# Mutating a minibinder against an Imm6 family immunity protein

The starting design is a 70-residue, three-helix minibinder modelled against an Imm6 family immunity protein from Bacillus haynesii. Nothing here is measured: all structures and effects on binding are computed predictions.

Target: MDNIFLDNLKDEVKVGFVLTVAERVFSVISKDDERYPEGREALNKSWLWVESYAVTGDDLYELIDDNADFTGISEFAEEEEDLNIARLWSLLVDAVAYTSWEAYKKRKSKIFTTSVRGY

Starting design: KKTIKEAFIELFKLIEAKADDEINEAIEKFLNPDDDEDDEDLSEELLSLVIDKAPDEISKYASFFSPIFN

Predicted starting complex, target first:
């Protein structure tokens, strides 16, 4: 059975399920946590890709680990001493990384289409 | 118009209401692992399960997703 058409449509849906799980897990982290705004931004940008492709895979990757500034939500997972909390941040990192990967795959097709049409 | 995020959040509330859903069980295990379980891959395991199950959930709820992705 050939699911190629469903697989293409399902890529954004797969990301949607991953992000929904990430939202459920992120809800355990206190809104008063000083790290909360960066996690919220990472999820919001990931949803923006699902909604409209308005961010790139690079934009999303920088939210995880900005090598130039040694910042990003991956440091929250690495620096956290409570393994139960660290695990929450690790899942967030993995969810955004998955979105970034899907964004890289889709961006190539979107850019090609735009260039061919002369936008 | 309902955003894609809002649609997923509504669907997930329905999934959370099911006591025997595999995704809900996996989330609960992830949030409350055994005390002696030191599995460093728990996040990857949860997300891999979610990705693997997504096609089945899409099929179950196709009418819910169709207006969103038109």
């Amino acid at each position: 059975m050939d699911n190629i058409f469903l697989d293409n449509l399902k890529d954004e849906v797969k990301v949607g399920f991953v992000l929904t799980v990430a939202e459920r897990v992120f809800s355990v982290i206190s809104k008063d946590d000083e790290r909360y705004p960066e996690g919220r931004e990472a999820l919001n940008k990931s949803w923006l890709w699902v909604e409209s492709y308005a961010v790139t895979g690079d934009d999303l990757y920088e939210l995880i680990d900005d090598n130039a500034d040694f910042t990003g939500i991956s440091e929250f997972a690495e620096e956290e001493e409570d393994l139960n909390i660290a695990r929450l941040w690790s899942l967030l990192v993995d969810a955004v990384a998955y979105t970034s990967w899907e964004a890289y795959k889709k961006r190539k097709s979107k850019i090609f289409t735009t260039s061919v049409r002369g936008y | 118009k309902k955003t894609i995020k809002e649609a997923f959040i509504e669907l997930f509330k329905l999934i959370e209401a099911k006591a025997d859903d595999e995704i809900n069980e996996a989330i609960e295990k992830f949030l409350n692992p055994d005390d002696d379980e030191d599995d460093e891959d728990l996040s990857e395991e949860l997300l891999s399960l979610v990705i693997d199950k997504a096609p089945d959930e899409i099929s179950k709820y196709a009418s819910f997703f169709s207006p969103i992705f038109n």

The binder lies across a helical, largely nonpolar surface. Its first helix rests Phe8 against target Val13, Gly16, Phe17 and Trp47, while Lys5 and Glu16 form salt bridges with target Glu23 and Arg24. The second helix brings Ile27 and Phe30 to the region around target Val21 and Leu91. The third runs from target Arg87 past Val18 toward Lys10.

Each design mutates the baseline, the best binder so far, and is compared with it.

## Glu25→Asp and Leu47→Thr

Once Glu25→Asp and Leu47→Thr are introduced, predicted binding is neither tighter nor weaker. Position 25 stays off the interface. Leu47 nestles among target Val18, Leu91, Asp94 and Ala95, whereas the shorter threonine only grazes Leu91 and Asp94. A new hydrogen bond from binder Ser43 to the target's Leu91 backbone may compensate.

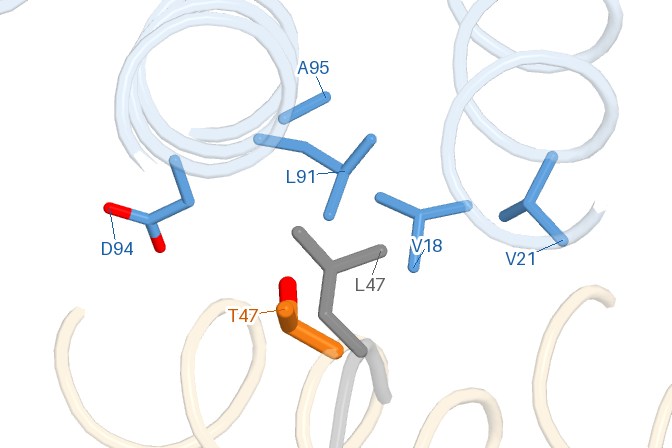
Leu47→Thr near target Val18, Leu91, Asp94 and Ala95, with the old side chain gray, the new one orange and target residues blue. Only one of the repeated predictions is pictured each time, with dashes for its possible hydrogen bonds; some don't hold up in repeat predictions, and the text doesn't count them.

## Leu47→Arg and Ala54→Val

Carrying Leu47→Arg and Ala54→Val, the binder is predicted to be far weaker, with no reliable placement on the target. Arginine would bring a long, charged side chain into a mostly nonpolar site. Valine could crowd target Lys14 and Phe17, where alanine fits. Either might be responsible.

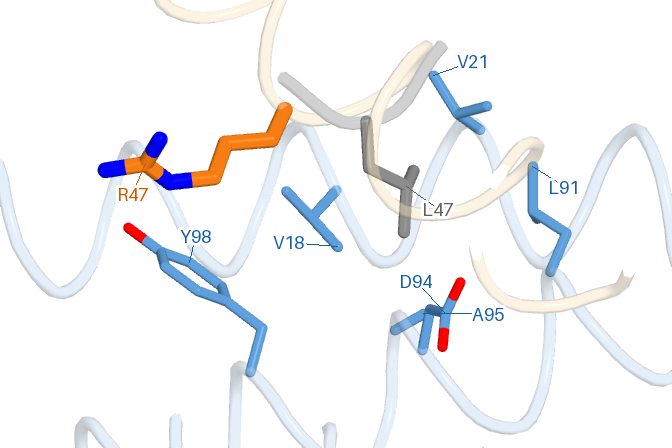
Leu47→Arg laid onto the earlier pose, near target Val18, Leu91, Asp94 and Tyr98.

## Phe8→Gln and Leu46→Ile

For the Phe8→Gln, Leu46→Ile variant, predicted binding deteriorates sharply, leaving its position uncertain. Glutamine replaces the ring beside target Phe17 and Trp47 with a polar amide, plausibly a poor match. Isoleucine branches closer to the backbone than leucine and may fit target Val21 and Leu91 less well.

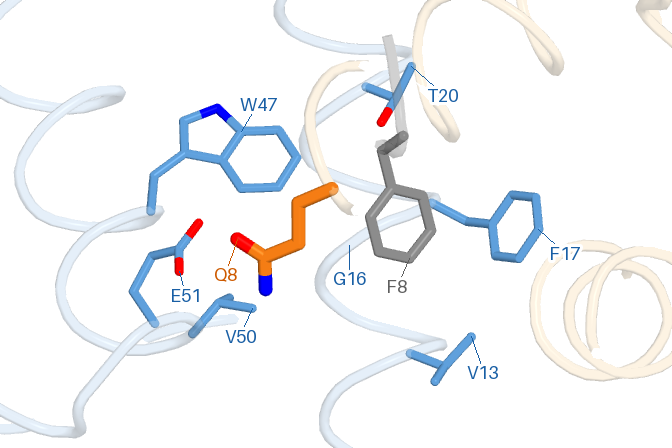
Phe8→Gln laid onto the earlier pose, near target Val13, Gly16, Phe17 and Trp47.

## Leu47→Ala and Glu57→Tyr

The Leu47→Ala, Glu57→Tyr mutant is predicted to have reduced affinity. Tyrosine leans on target Phe17 as glutamate does, but alanine loses steady contact with the target. Since threonine is tolerated at position 47, alanine may simply be too small, although the tyrosine could also contribute.

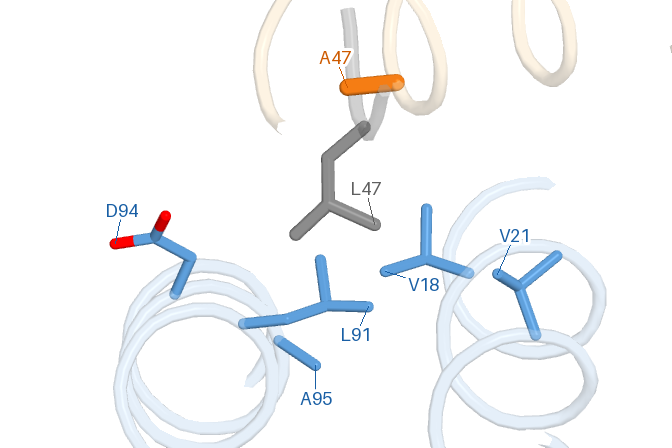
Leu47→Ala near target Val18, Leu91, Asp94 and Ala95.

## Glu44→Ser and Phe64→Glu

If the binder undergoes Glu44→Ser and Phe64→Glu, its complex is expected to form about as readily. Glu44 only brushes target Asp94, and with serine there, a backbone hydrogen bond to Asp94 appears without evident benefit. Neither residue at position 64 engages the target.

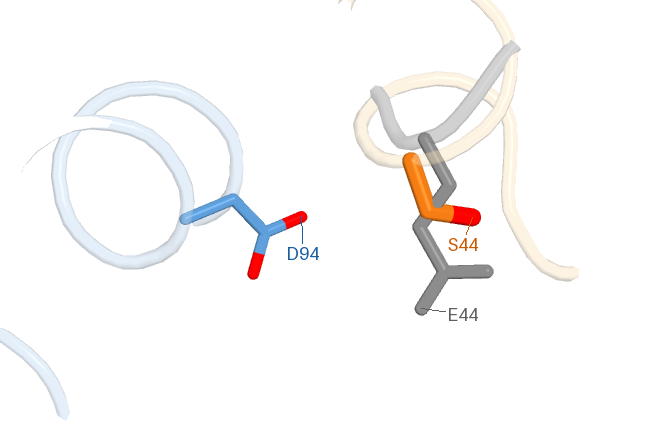
Glu44→Ser beside target Asp94.

## Phe12→Met and Ser43→Lys

With Phe12→Met and Ser43→Lys introduced, predicted affinity stays about level. Lysine turns serine's hydrogen bond with target Asp94 into a salt bridge. Methionine keeps target Thr20 but trades Val21 for Glu23 and Trp47. The binder shifts, and its Ile27 and Phe30 lose some nonpolar contacts, so gains and losses may cancel.

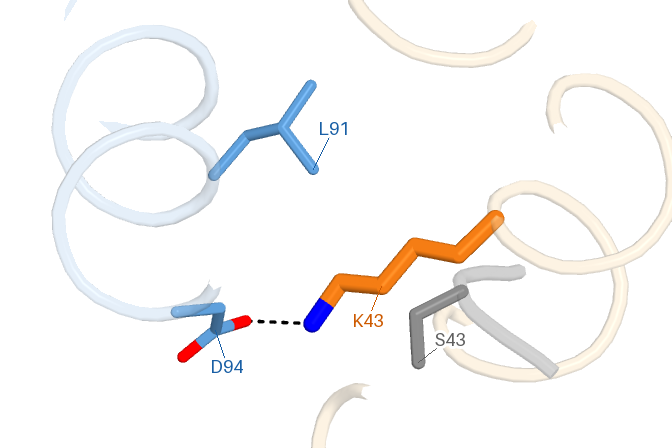
Ser43→Lys near target Leu91 and Asp94, with the old binder laid onto the new pose.

## Thr3→Arg and Pro55→Lys

Carrying Thr3→Arg and Pro55→Lys, the binder is probably weaker than the baseline. Arginine loses threonine's faint contact with target Glu51, and binder Lys5 loses its backbone hydrogen bond there. Pro55 touches target Lys10, while its replacement lies against target Lys14. Adding positive charge beside these lysines is likely unfavorable.

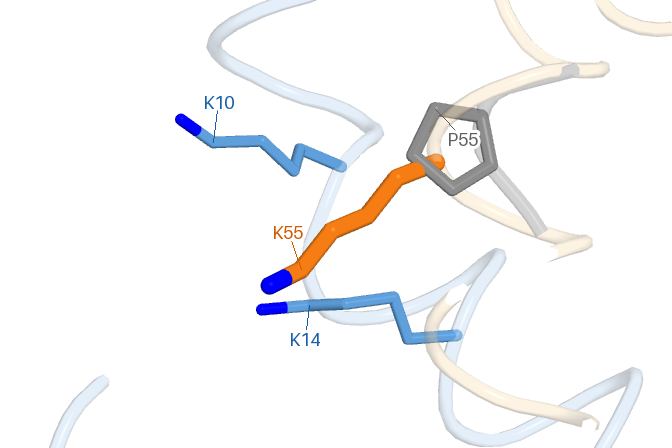
Pro55→Lys near target Lys10 and Lys14.

## Leu31→Ile and Phe65→Ile

For the Leu31→Ile, Phe65→Ile variant, binding probably persists unchanged. Ile31 settles against target Val25 and Val28, where leucine's contacts are only glancing. Ile65, meanwhile, largely withdraws from target Val13 and Phe17. The changes may offset each other, or both may matter little.

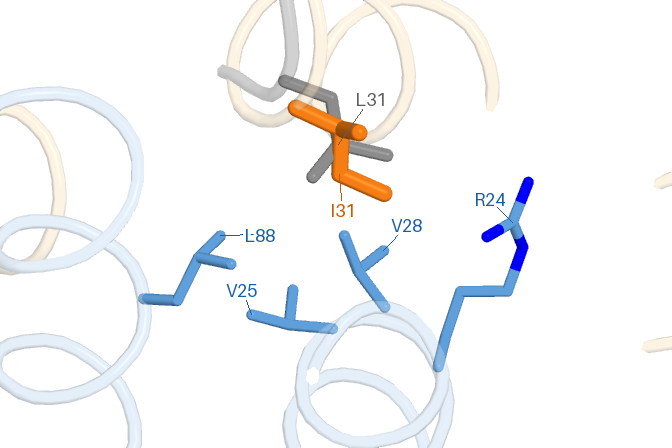
Leu31→Ile near target Arg24, Val25, Val28 and Leu88.

## Ile4→Val and Phe65→Tyr

The Ile4→Val, Phe65→Tyr mutant is predicted to be affinity-neutral. Valine still touches target Glu51 but loses Val50 and the backbone hydrogen bond. Tyrosine leaves target Val13 and Phe17 and skims Leu6 and Leu9. The original contacts at both positions seem dispensable.

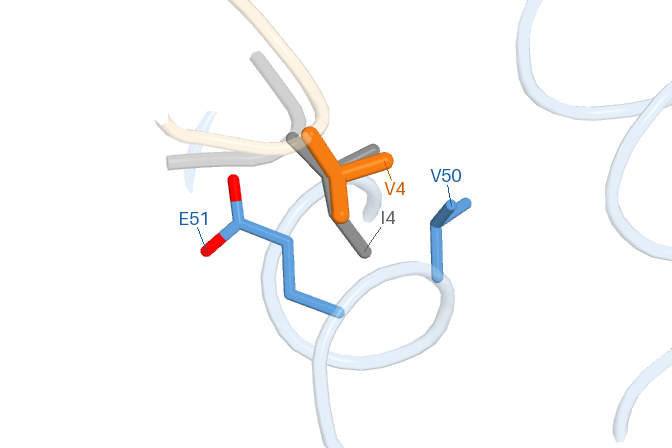
Ile4→Val near target Val50 and Glu51.

## Ile23→Val and Ile58→Glu

If the binder undergoes Ile23→Val and Ile58→Glu, its complex is expected to form less readily. Ile23 has only a slight hold on target Val21, and Ile58 rests on target Val13. Neither replacement makes steady contact. Losing cover over the nonpolar Val13 may be the greater cost.

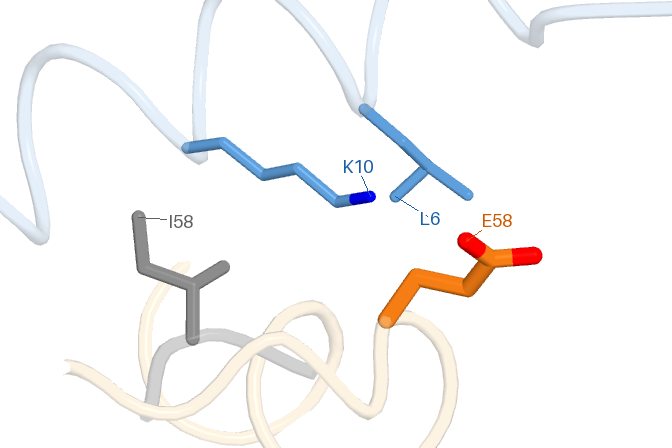
Ile58→Glu near target Leu6 and Lys10, with the old binder laid onto the new pose.

## Asp38→Ser and Leu46→Gln

Once Asp38→Ser and Leu46→Gln are introduced, predicted binding is much weaker and no dependable complex emerges. Asp38 lies in a loop, off the interface, so suspicion falls on Gln46, whose amide would face the nonpolar target Val21 and Leu91. The earlier design with isoleucine here also fares badly, though neither mutation is isolated.

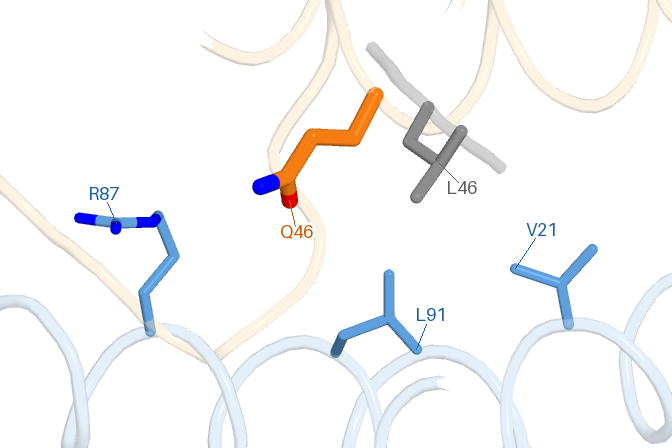
Leu46→Gln laid onto the earlier pose, near target Val21, Arg87 and Leu91.

## Ile27→Thr and Phe30→Met

Carrying Ile27→Thr and Phe30→Met, the binder is probably much weaker, and its binding mode is unresolved. Ile27 covers target Val21 and Arg24, while Phe30 spans Val25, Arg87, Leu88 and Leu91. A smaller, polar threonine and a flexible methionine likely strip the second helix of its main nonpolar support.

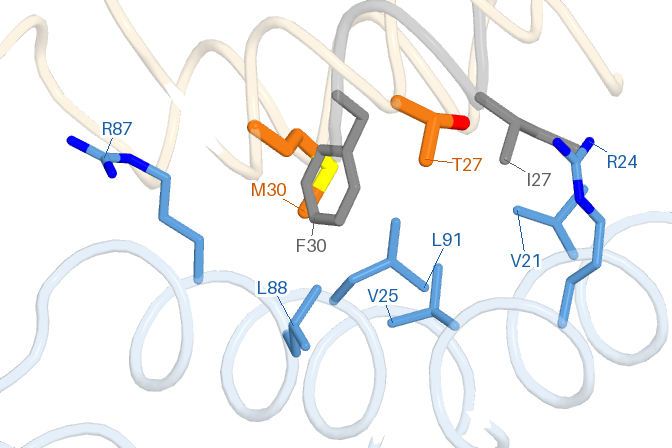
Ile27→Thr and Phe30→Met near target Val21, Arg24, Val25, Arg87, Leu88 and Leu91.

## Thr3→Val and Leu42→Asn

For the Thr3→Val, Leu42→Asn variant, binding probably deteriorates. Valine grazes target Glu51 just as threonine does. Leu42 lies against target Arg87, which the polar asparagine scarcely reaches, and binder Phe30 loses target Leu88. Looser packing here could explain the decline, although both designs that replace Thr3 lose ground.

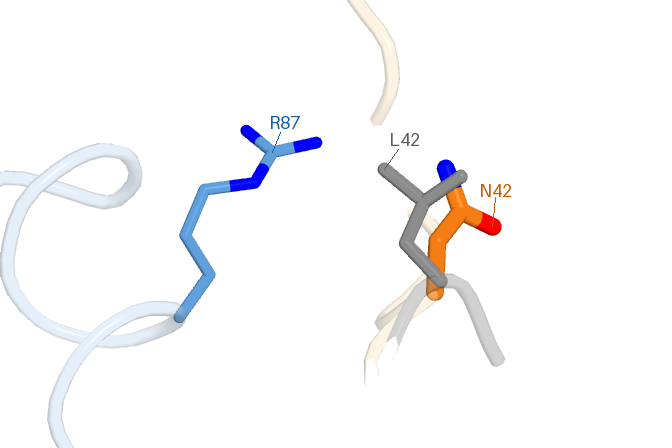
Leu42→Asn beside target Arg87.

## Leu11→Met and Glu16→Gln

The Leu11→Met, Glu16→Gln mutant has about the same predicted affinity as the baseline. Methionine preserves leucine's nonpolar contact with target Phe17. Uncharged glutamine gives up the salt bridge with target Arg24, suggesting that this pairing contributes little.

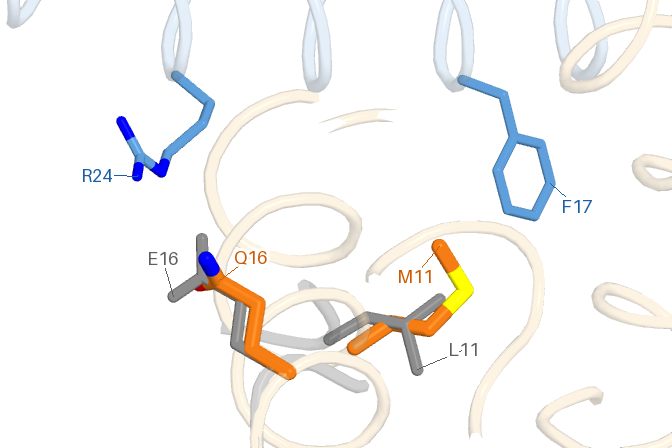
Leu11→Met and Glu16→Gln near target Phe17 and Arg24.

## Leu11→Lys and Phe30→Leu

If the binder undergoes Leu11→Lys and Phe30→Leu, the complex is predicted to form less readily. Lysine still touches target Phe17 but brings a charge beside its ring. Leu30 keeps target Val25 and the backbone hydrogen bond to Arg87, yet no longer rests against Arg87, Leu88 or Leu91. That broad patch may need an aromatic ring.

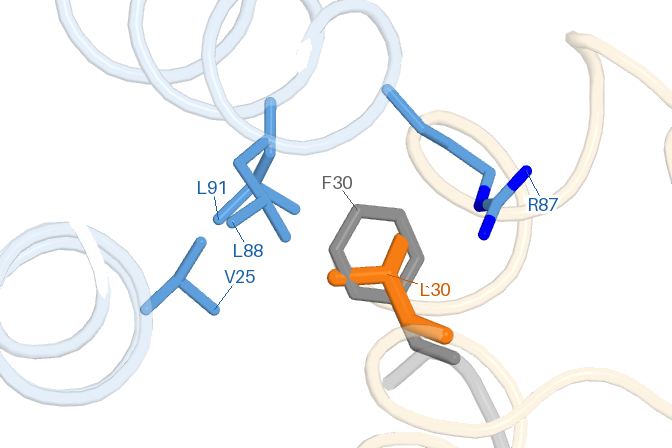
Phe30→Leu near target Val25, Arg87, Leu88 and Leu91.

## Ile27→Gln and Ala54→Glu

Once Ile27→Gln and Ala54→Glu are introduced, the binder is predicted to be far weaker and cannot be placed with confidence. Glutamine would put a polar group against target Val21, and glutamate would add bulk and charge beside target Phe17, despite nearby Lys14. Both positions feature in earlier large losses, so either could be the cause.

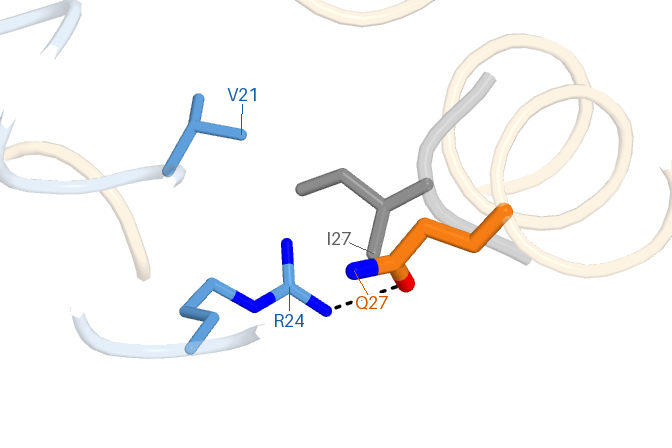
Ile27→Gln near target Val21 and Arg24.

## Asp39→Pro and Ile58→His

Carrying Asp39→Pro and Ile58→His, the binder is probably stronger, and this design becomes the baseline. Asp39 makes no steady contact, whereas proline, well suited to the start of a helix, sits against target Leu83, Ala86 and Arg87. Histidine keeps the contact with target Val13 that glutamate loses. The new proline contacts are a plausible source of the gain, but the mutations are not separated.

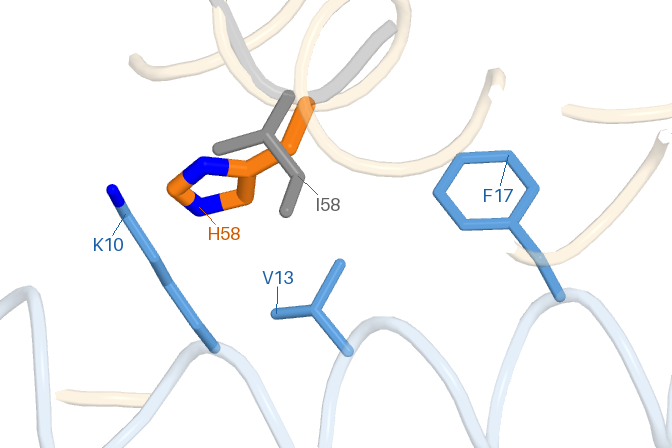
Ile58→His near target Lys10, Val13 and Phe17.

## Pro55→Glu and Phe65→Leu

For the Pro55→Glu, Phe65→Leu variant, binding probably improves, and both mutations are kept. In the baseline, Pro55 touches target Lys14. Glutamate retains that contact and adds a salt bridge with target Lys10. Leu65 leaves target Phe17 and only brushes Val13. Given the earlier decline with lysine at position 55, complementary charge is the likelier explanation.

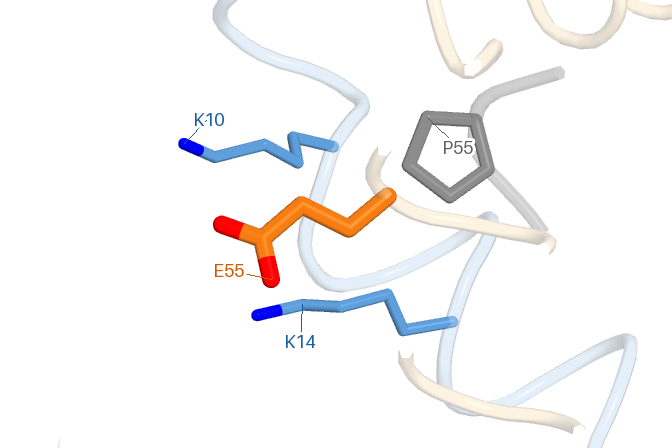
Pro55→Glu near target Lys10 and Lys14.

## The resulting design

The best design combines Asp39→Pro, Pro55→Glu, Ile58→His and Phe65→Leu. It is predicted to bind far better than the start, with a confidently modelled interface. In this complex, binder His58 lies against target Lys10 and hydrogen-bonds to Asp7, while binder Tyr61 covers target Val13 and Phe17.

Final design: KKTIKEAFIELFKLIEAKADDEINEAIEKFLNPDDDEDPEDLSEELLSLVIDKAEDEHSKYASFLSPIFN

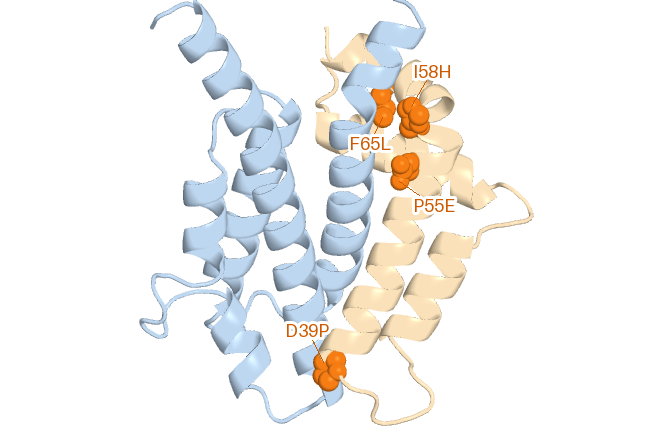
The final complex, with the target pale blue, the binder pale orange and side chains that differ from the start as orange spheres.

## What this target wants

Because mutations come in pairs, individual preferences remain inferences. The predictions favor a nonpolar core over target Phe17, Val21 and Leu91: aromatic rings at binder positions 8 and 30, isoleucine at 27, leucine at 46 and a small alanine at 54. They also favor leucine at 42, leucine or methionine at 11, and leucine or threonine at 47.

Toward the ends of the interface, they favor proline at 39 against target Leu83, Ala86 and Arg87, a negative charge at 55 for target Lys10, and histidine at 58. Binder positions 16, 44, 64 and 65 appear more forgiving.

The changes to avoid, according to the predictions, are polar side chains at binder positions 8, 27, 42 and 46, extra bulk at 54, alanine or arginine at 47, lysine at 11 or 55, and glutamate at 58.